The starting design was a nanobody that lay against a patch of strands and adjoining loops on a ubiquitin carboxyl-terminal hydrolase 12-like protein from Pentapetalae, possibly a single domain of it. Every structure and every verdict on binding here came from computation, not measurement.

Target sequence: NRKIQVHPKGKGRGTGSHLSLYLALAEPSSLSQGSQIYAEFTLRILDQINANNYFGKANYWFSGSHTFCGWPRFISIGYFSLPGAGFLVKDTCVIEAEVTVHGATTNNIML

Starting nanobody: QVQLQESGGGSVQAGGSLTLSCAASGYTFSLHSMGWFRQAPGKENEGVAAINNFGSITTYADSVKGRFTISRDNAKDTVYLRMNSLKPEDTAIYYCASGNSPDPYDTEYDYWGQGTQVTVSS

Predicted complex (target, then binder):
């Protein structure tokens, strides 16, 4: 029910300097209006050589109006693409998300 | 709009202590790394300490390691700098700054405070 959004050349404040990485609701329109999901998530780029993975971790309230969360400056392009750093090997990188939902709320809609 | 407001500066004798605070508003503080910077008269701005958004990773300039401690309270949208064993060379305007990276070593900071003066006399 989640997807990873990757911008290898950056988004927003990271454009041109960083890889941007976000966790997003896969189908935000499928949430009931006013529903919120509180989740802890980790976004991780695997070090395919030395297993020193690079990651960011946060808690966030996801909703129909707040459908993604992450970092426009997740990792600099220079470091991500550095030969021998392990993140990009033979033009392949591995990105993982770990998500724990802590709770959800639902509001009723008055007619 | 984003606002960062430093407080806690002042004058102390060498060997003394101060704790700086930086209150943040207008954005989701808990998603942002934070840093403290300082600028002494006639010198370039230098990084002093930084902390990631989760509070689990900190970095320090060599000149302050063992004397300064950065911390944050995400429930209060506040970052702190506890400064112990102060020296005259720590005299500077101290600024807090907010970044948008999970790595506190990333030097790209989007928002800056107005600064607070710290003066350490011999």
């Amino acid at each position: 029910n989640r997807k990873i959004q990757v911008h290898p050349k950056g988004k927003g404040r990271g454009t041109g300097s960083h890889l941007s990485l976000y966790l997003a609701l896969a189908e935000p329109s499928s949430l009931s209006q006013g529903s919120q999901i509180y989740a802890e998530f980790t976004l991780r780029i695997l070090d395919q050589i030395n297993a020193n993975n690079y990651f960011g971790k946060a808690n966030y309230w996801f909703s129909g109006s707040h459908t993604f969360c992450g970092w426009p400056r997740f990792i600099s392009i220079g470091y991500f693409s550095l030969p021998g750093a392990g993140f990009l090997v033979k033009d392949t990188c591995v990105i993982e998300a770990e998500v724990t939902v802590h709770g959800a709320t639902t509001n009723n809609i008055m007619l | 709009q984003v606002q960062l407001q430093e407080s806690g500066g002042g004058s102390v004798q060498a060997g003394g202590s101060l704790t700086l605070s930086c209150a943040a508003s207008g954005y989701t503080f808990s998603l942002h790394s934070m840093g403290w910077f300082r600028q002494a008269p006639g010198k370039e701005n230098e990084g002093v300490a930084a902390i990631n958004n989760f509070g689990s990773i900190t970095t320090y300039a060599d000149s302050v390691k063992g004397r300064f401690t950065i911390s944050r309270d995400n429930a209060k949208d506040t970052v702190y700098l506890r400064m112990n064993s102060l020296k005259p060379e720590d005299t500077a305007i101290y600024y807090c700054a907010s970044g948008n990276s999970p790595d506190p070593y990333d030097t790209e900071y989007d928002y800056w405070g107005q600064g607070t003066q710290v003066t350490v006399s011999s």

Residues are numbered sequentially along each chain, not by an antibody scheme. In CDR1, the binder's L31 lay against target C69 and made a backbone hydrogen bond to W71. In CDR2, binder N53 and F54 met the target strand at K57 and A58. CDR3 covered the target's Y54, G56, W71, P72 and F74, and brought acidic side chains toward its R13, H18 and R73. Each mutant was built from, and compared with, the best design so far, called the incumbent. Swap positions always refer to the binder.

The first mutant combined P to F at position 102, D to P at 106, E to Q at 108 and D to T at 110. P102 had rested on target Y54, G56, W71 and F74, D106 had hydrogen-bonded to H18, E108 had touched R73, and D110 had formed salt bridges with R13 and R73. The set was predicted to be severely damaging, and no reliable binding mode emerged. Losing three acids beside a basic patch was a plausible cause, as was replacing a compact proline, but the effects could not be separated.

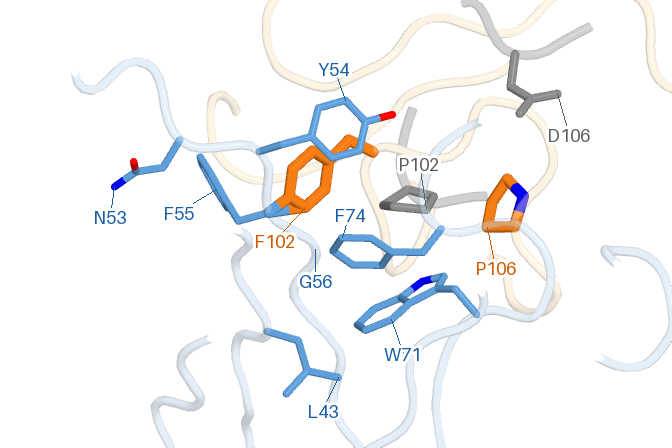
P to F at 102 and D to P at 106 are shown with target Y54, G56, W71 and F74, with old side chains gray, new ones orange and target residues blue. Only one of the repeated predictions is pictured each time, with dashes for its possible hydrogen bonds; the description keeps to bonds found in a majority of the models.

Next came N to S at position 53, where asparagine had hydrogen-bonded to the backbone of target K57. The swap was predicted to be damaging, and the nanobody's placement became uncertain. Serine can also donate a hydrogen bond, but it may have been too short to reach.

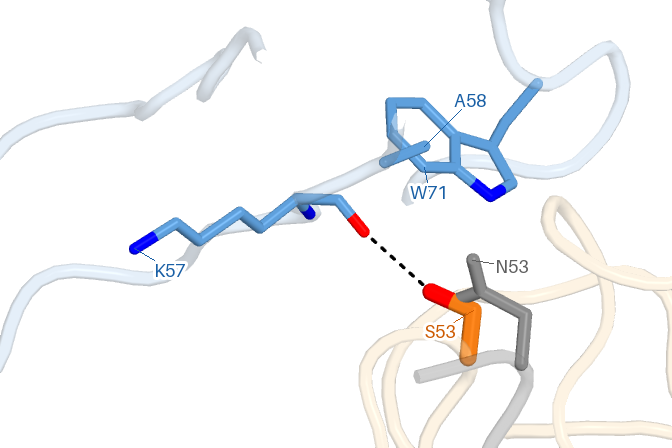
N to S at 53 is shown with target K57, A58 and W71.

The third mutant carried L to I at position 31, S to T at 33, F to W at 54 and G to L at 99. L31 had met target C69 and W71, and F54 had covered K57 and A58, while S33 and G99 had no lasting contacts. Together the swaps were predicted to be advantageous, and all four passed into the new incumbent. Binder W54 now also reached target E40 and N59, I31 kept leucine's contacts, T33 stayed clear and L99 grazed R73. Binder D103 and E108 lost their packing on target Y54 and R73, respectively. The broader indole ring offered a likely explanation, although no swap was isolated.

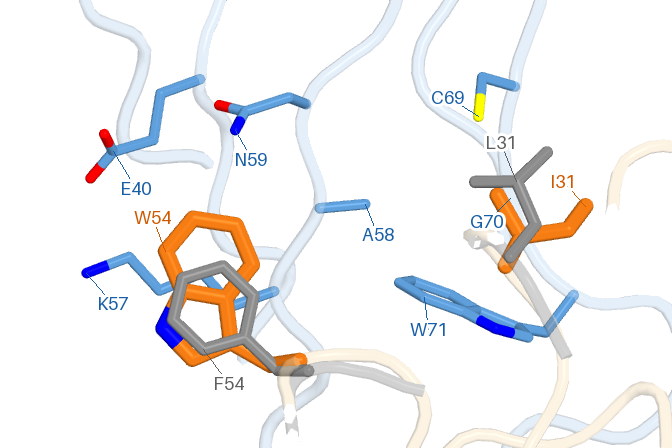
F to W at 54 and L to I at 31 are shown with target E40, K57, A58, N59, C69 and W71.

I to L at position 31 then restored the original residue where isoleucine had packed on target C69 and bonded through its backbone to W71. This reversal was predicted to be highly damaging, leaving no dependable pose. Since leucine had made the same contacts in the starting design, the contacts did not explain it. Isoleucine's branch near the backbone may have suited the loop in its altered surroundings.

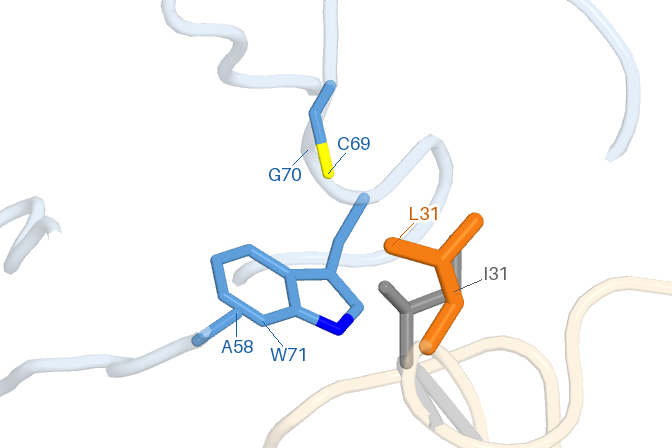
I to L at 31 is overlaid on the earlier pose, beside target C69, G70 and W71.

Another mutant joined I to E at position 31, N to L at 100, P to V at 102 and E to Y at 108. I31 had sat against target C69, N100 against P72, and P102 against G56, W71 and F74, while E108 had held R73 by a salt bridge and a backbone hydrogen bond. The prediction was of severe damage, with no convincing complex. A charge on a nonpolar contact, a looser loop or the missing salt bridge could each have contributed.

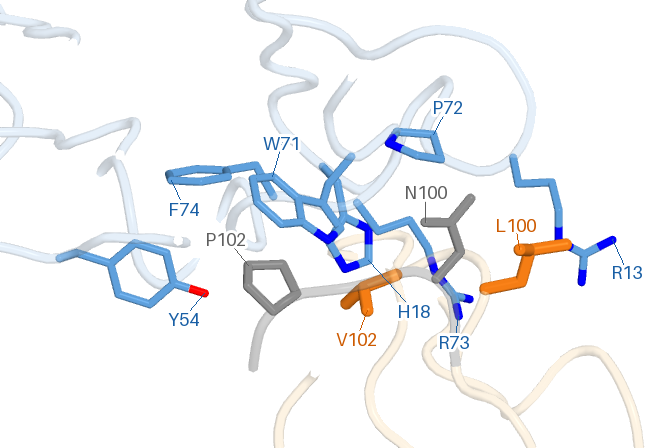
P to V at 102 and N to L at 100 are overlaid on the earlier pose, near target W71, P72, R73 and F74.

The sixth mutant had I to G at position 31, W to F at 54, L to D at 99 and Y to T at 105. I31 had contacted target C69 and W71, and W54 had spanned E40 and K57 to N59. L99 had only brushed R73, and Y105 had no steady partner. This combination was predicted to be very damaging and could not be placed reliably. Shrinking the side chains at 31 and 54 probably removed useful packing, though no single swap could be blamed.

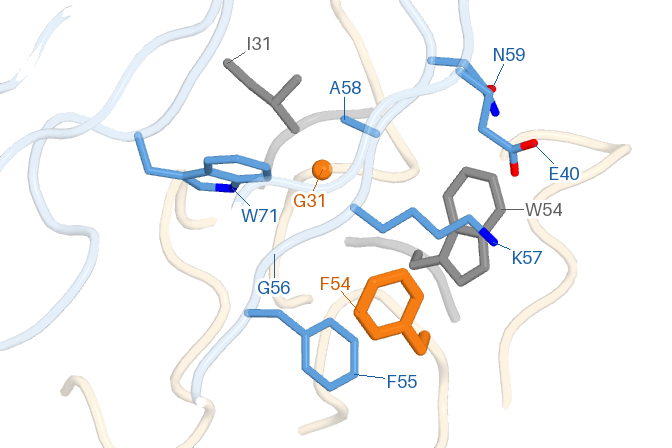
W to F at 54 and I to G at 31 are shown with target E40, K57, A58, N59 and W71.

D to Q at position 106 replaced the aspartate that had hydrogen-bonded to target H18. Although chemically modest, the swap was predicted to be severely damaging, and no trustworthy pose remained. Glutamine is longer and neutral, which suggested that this spot near H18 and R73 depended on a short reach, a negative charge or both.

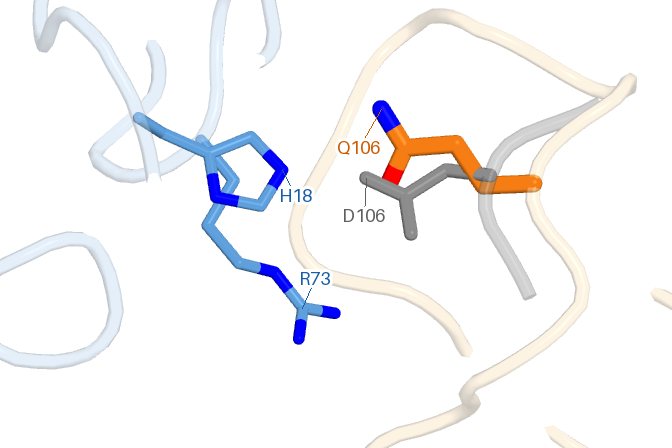
D to Q at 106 is overlaid on the earlier pose, with target H18 and R73.

With W to M at position 54, the ring that had covered target E40, K57, A58 and N59 became a flexible chain. It was predicted to be heavily damaging, and the binding mode was left unresolved. Hydrophobicity alone was apparently insufficient, perhaps because a flat ring lies better across strands.

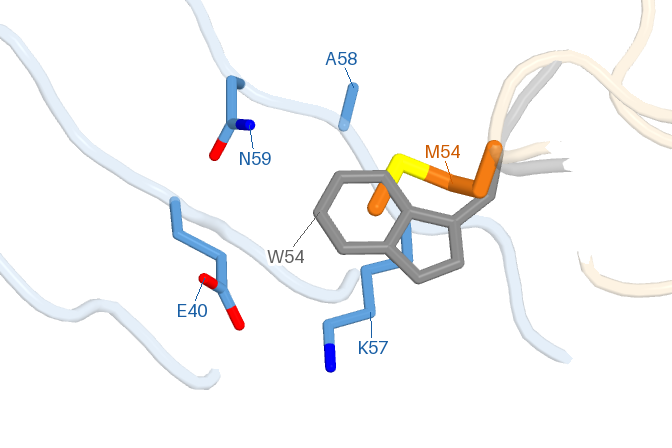
W to M at 54 is overlaid on the earlier pose, against target E40, K57, A58 and N59.

L to D at position 99 was then tried alone, at the leucine that had just skimmed target R73. The swap was predicted to be advantageous and was carried forward. D99 formed a salt bridge with R73, as did binder D106, and binder D103 gained a hydrogen bond to target Y54. Binder S101 lost its bond and packing with R73, and E108 its backbone bond there. Pairing the arginine with an acid probably outweighed those losses. The same swap had been in the sixth mutant, a reminder that a group's result says little about each member.

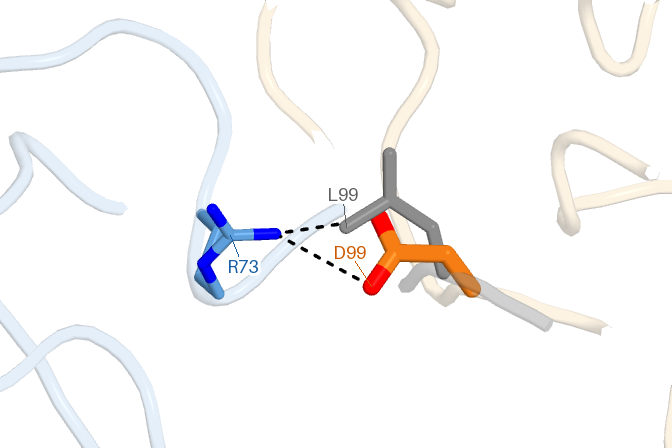
L to D at 99 is shown with target R73.

The tenth mutant brought together T to W at position 28, W to E at 54, D to L at 103 and T to Q at 107. T28 had touched target Y60, W54 had covered E40 and K57 to N59, D103 had bonded to and packed on target Y54, and T107 had grazed R73. These swaps were predicted to be strongly damaging, yielding no credible pose. Trading the ring at 54 for an acid near target E40 was one suspect among several.

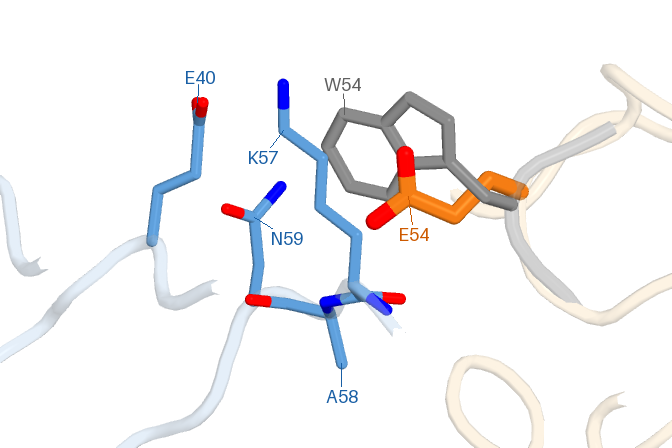
W to E at 54 is overlaid on the earlier pose, facing target E40, K57, A58 and N59.

D to G at position 103 removed the side chain that had hydrogen-bonded to and leaned on target Y54. This was predicted to be damaging. Glycine made no steady contact, binder T28 left target Y60, and D106 lost its salt bridge to R73, although E108 regained a backbone bond there. The aspartate had probably both gripped the tyrosine and steadied the loop.

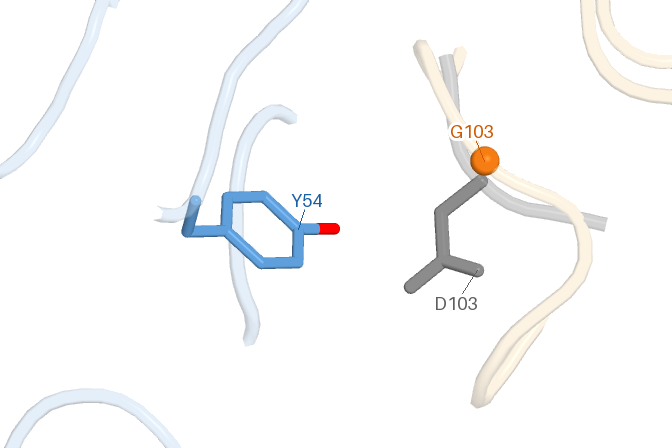
D to G at 103 is shown with target Y54.

N to W at position 53 returned to the asparagine bonded to the backbone of target K57. Tryptophan was predicted to be severely damaging, with no settled placement. As both a smaller and a larger residue had fared worse, the site seemed to need asparagine's particular reach and hydrogen bonding.

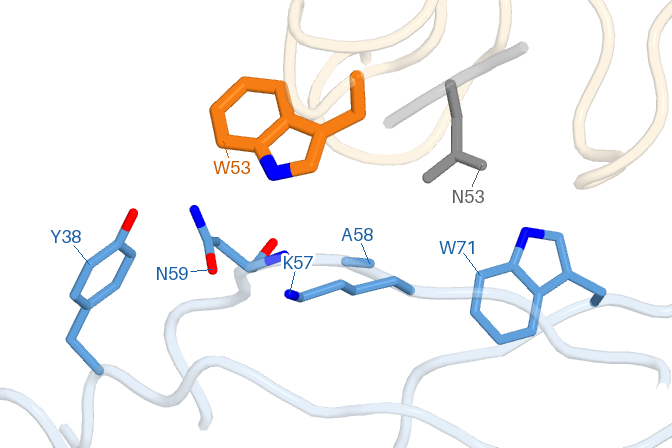
N to W at 53 is shown with target Y38, K57, A58, N59 and W71.

W to Y at position 54 put a different ring where tryptophan had lain on target E40, K57, A58 and N59. It was predicted to be tolerated, with about the same standing, so the incumbent kept tryptophan. The tyrosine packed on only E40 and K57 but added a hydrogen bond to E40, which may have compensated for the smaller footprint.

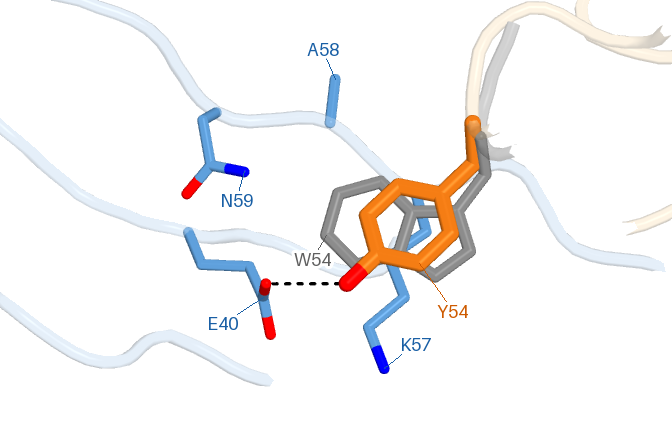
W to Y at 54 is shown with target E40, K57, A58 and N59.

D to F at position 106 replaced an aspartate that by then engaged both target H18 and R73. The swap was predicted to be very damaging. Phenylalanine found no steady partner, and new bonds from binder S101 and D110 to R73 did not offset this. Together with the glutamine result, it pointed to a need for a short acid.

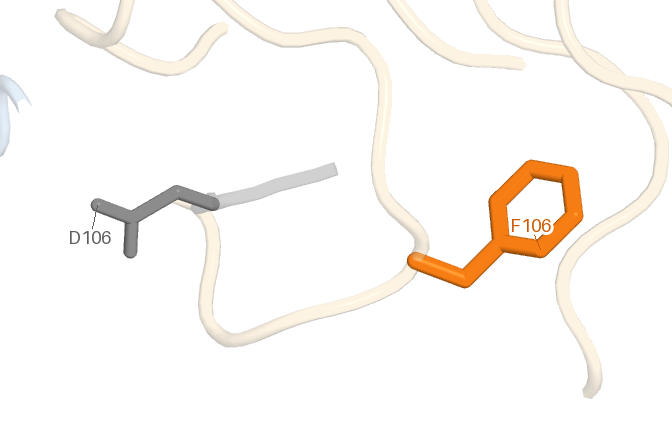
D to F at 106 is shown with the old binder overlaid on the new pose and no target residue close enough to draw.

E to Q at position 108 neutralized a glutamate that had formed salt bridges with target R13 and R73. The change was predicted to be tolerated, offering no clear gain, and was not kept. Q108 still packed on R73. Neighboring acids may have made this charge dispensable, so not every modelled salt bridge mattered equally.

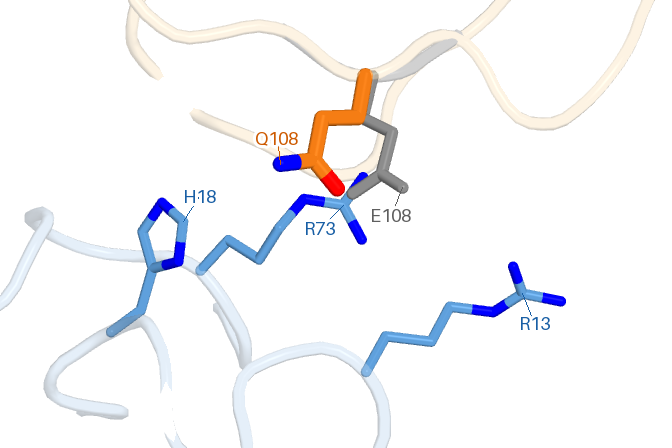
E to Q at 108 is shown with target R13, H18 and R73.

S to M at position 101 enlarged a residue that had only lightly touched target W71 and R73. It was predicted to be highly damaging. Methionine touched them no more firmly, while binder P102 lost target G56, and D103 and D106 lost their hydrogen bonds to target Y54 and H18. Binder N100 gained packing on W71 and E108 a backbone bond to R73, but the extra bulk had apparently shifted CDR3 off better contacts.

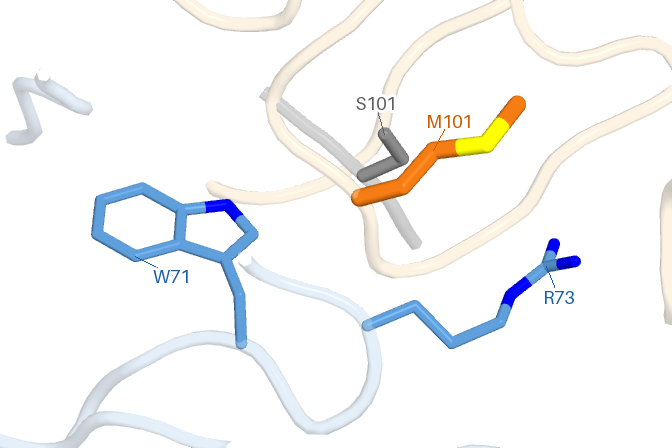
S to M at 101 is shown with target W71 and R73.

N to W at position 100 enlarged the neighboring residue, which had packed on target P72. This swap was predicted to be advantageous and was kept. W100 packed on both W71 and P72 and hydrogen-bonded to the backbone of G70, while binder D110 gained a salt bridge to R73. The indole probably suited this spot by offering a broad face and a hydrogen bond donor together.

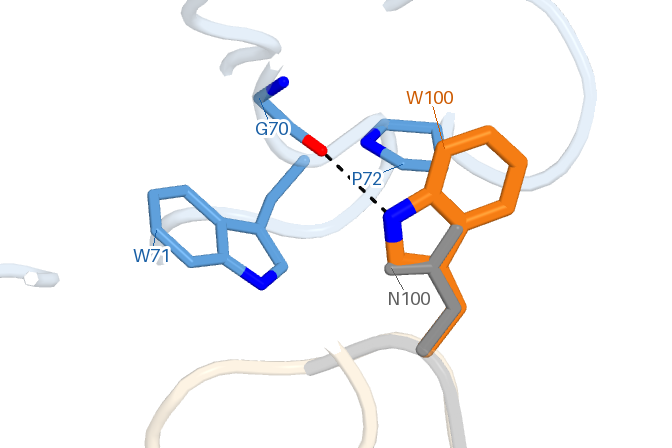
N to W at 100 is shown with target G70, W71 and P72.

That mutant was the best overall, with a confidently modelled interface, and was predicted to be far better than the start. It differed by I31, T33, W54, D99 and W100.

Final nanobody: QVQLQESGGGSVQAGGSLTLSCAASGYTFSIHTMGWFRQAPGKENEGVAAINNWGSITTYADSVKGRFTISRDNAKDTVYLRMNSLKPEDTAIYYCASDWSPDPYDTEYDYWGQGTQVTVSS

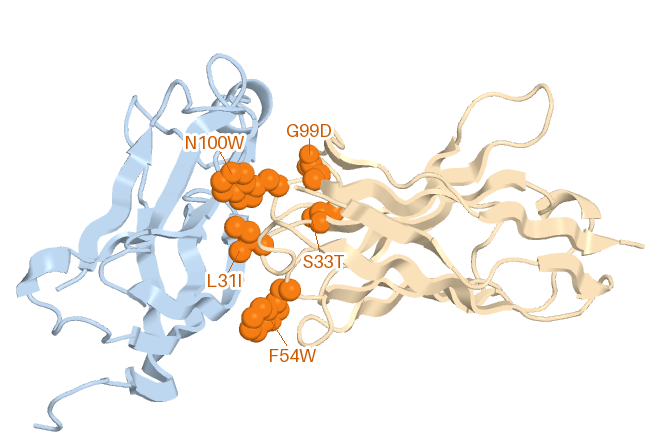
The final complex is shown with the target pale blue, the binder pale orange and side chains that differ from the start as orange spheres.

For this target, the predictions favored aromatic rings at two binder positions: tryptophan or tyrosine at 54, over target E40 and K57, and tryptophan at 100, against target W71 and P72. They favored isoleucine at 31 beside target C69, and asparagine at 53 for the backbone of K57. They also favored aspartates at 99, 103 and 106, facing target R73, Y54 and H18, respectively. Binder P102, on the target's aromatic patch, and D110, paired with its arginines, were part of the final interface but were never changed alone. The charge at 108 appeared optional. The predictions argued against bulk at 101, resizing the residue at 53, returning to leucine at 31, giving up the ring at 54 and removing the aspartate at 103 or 106.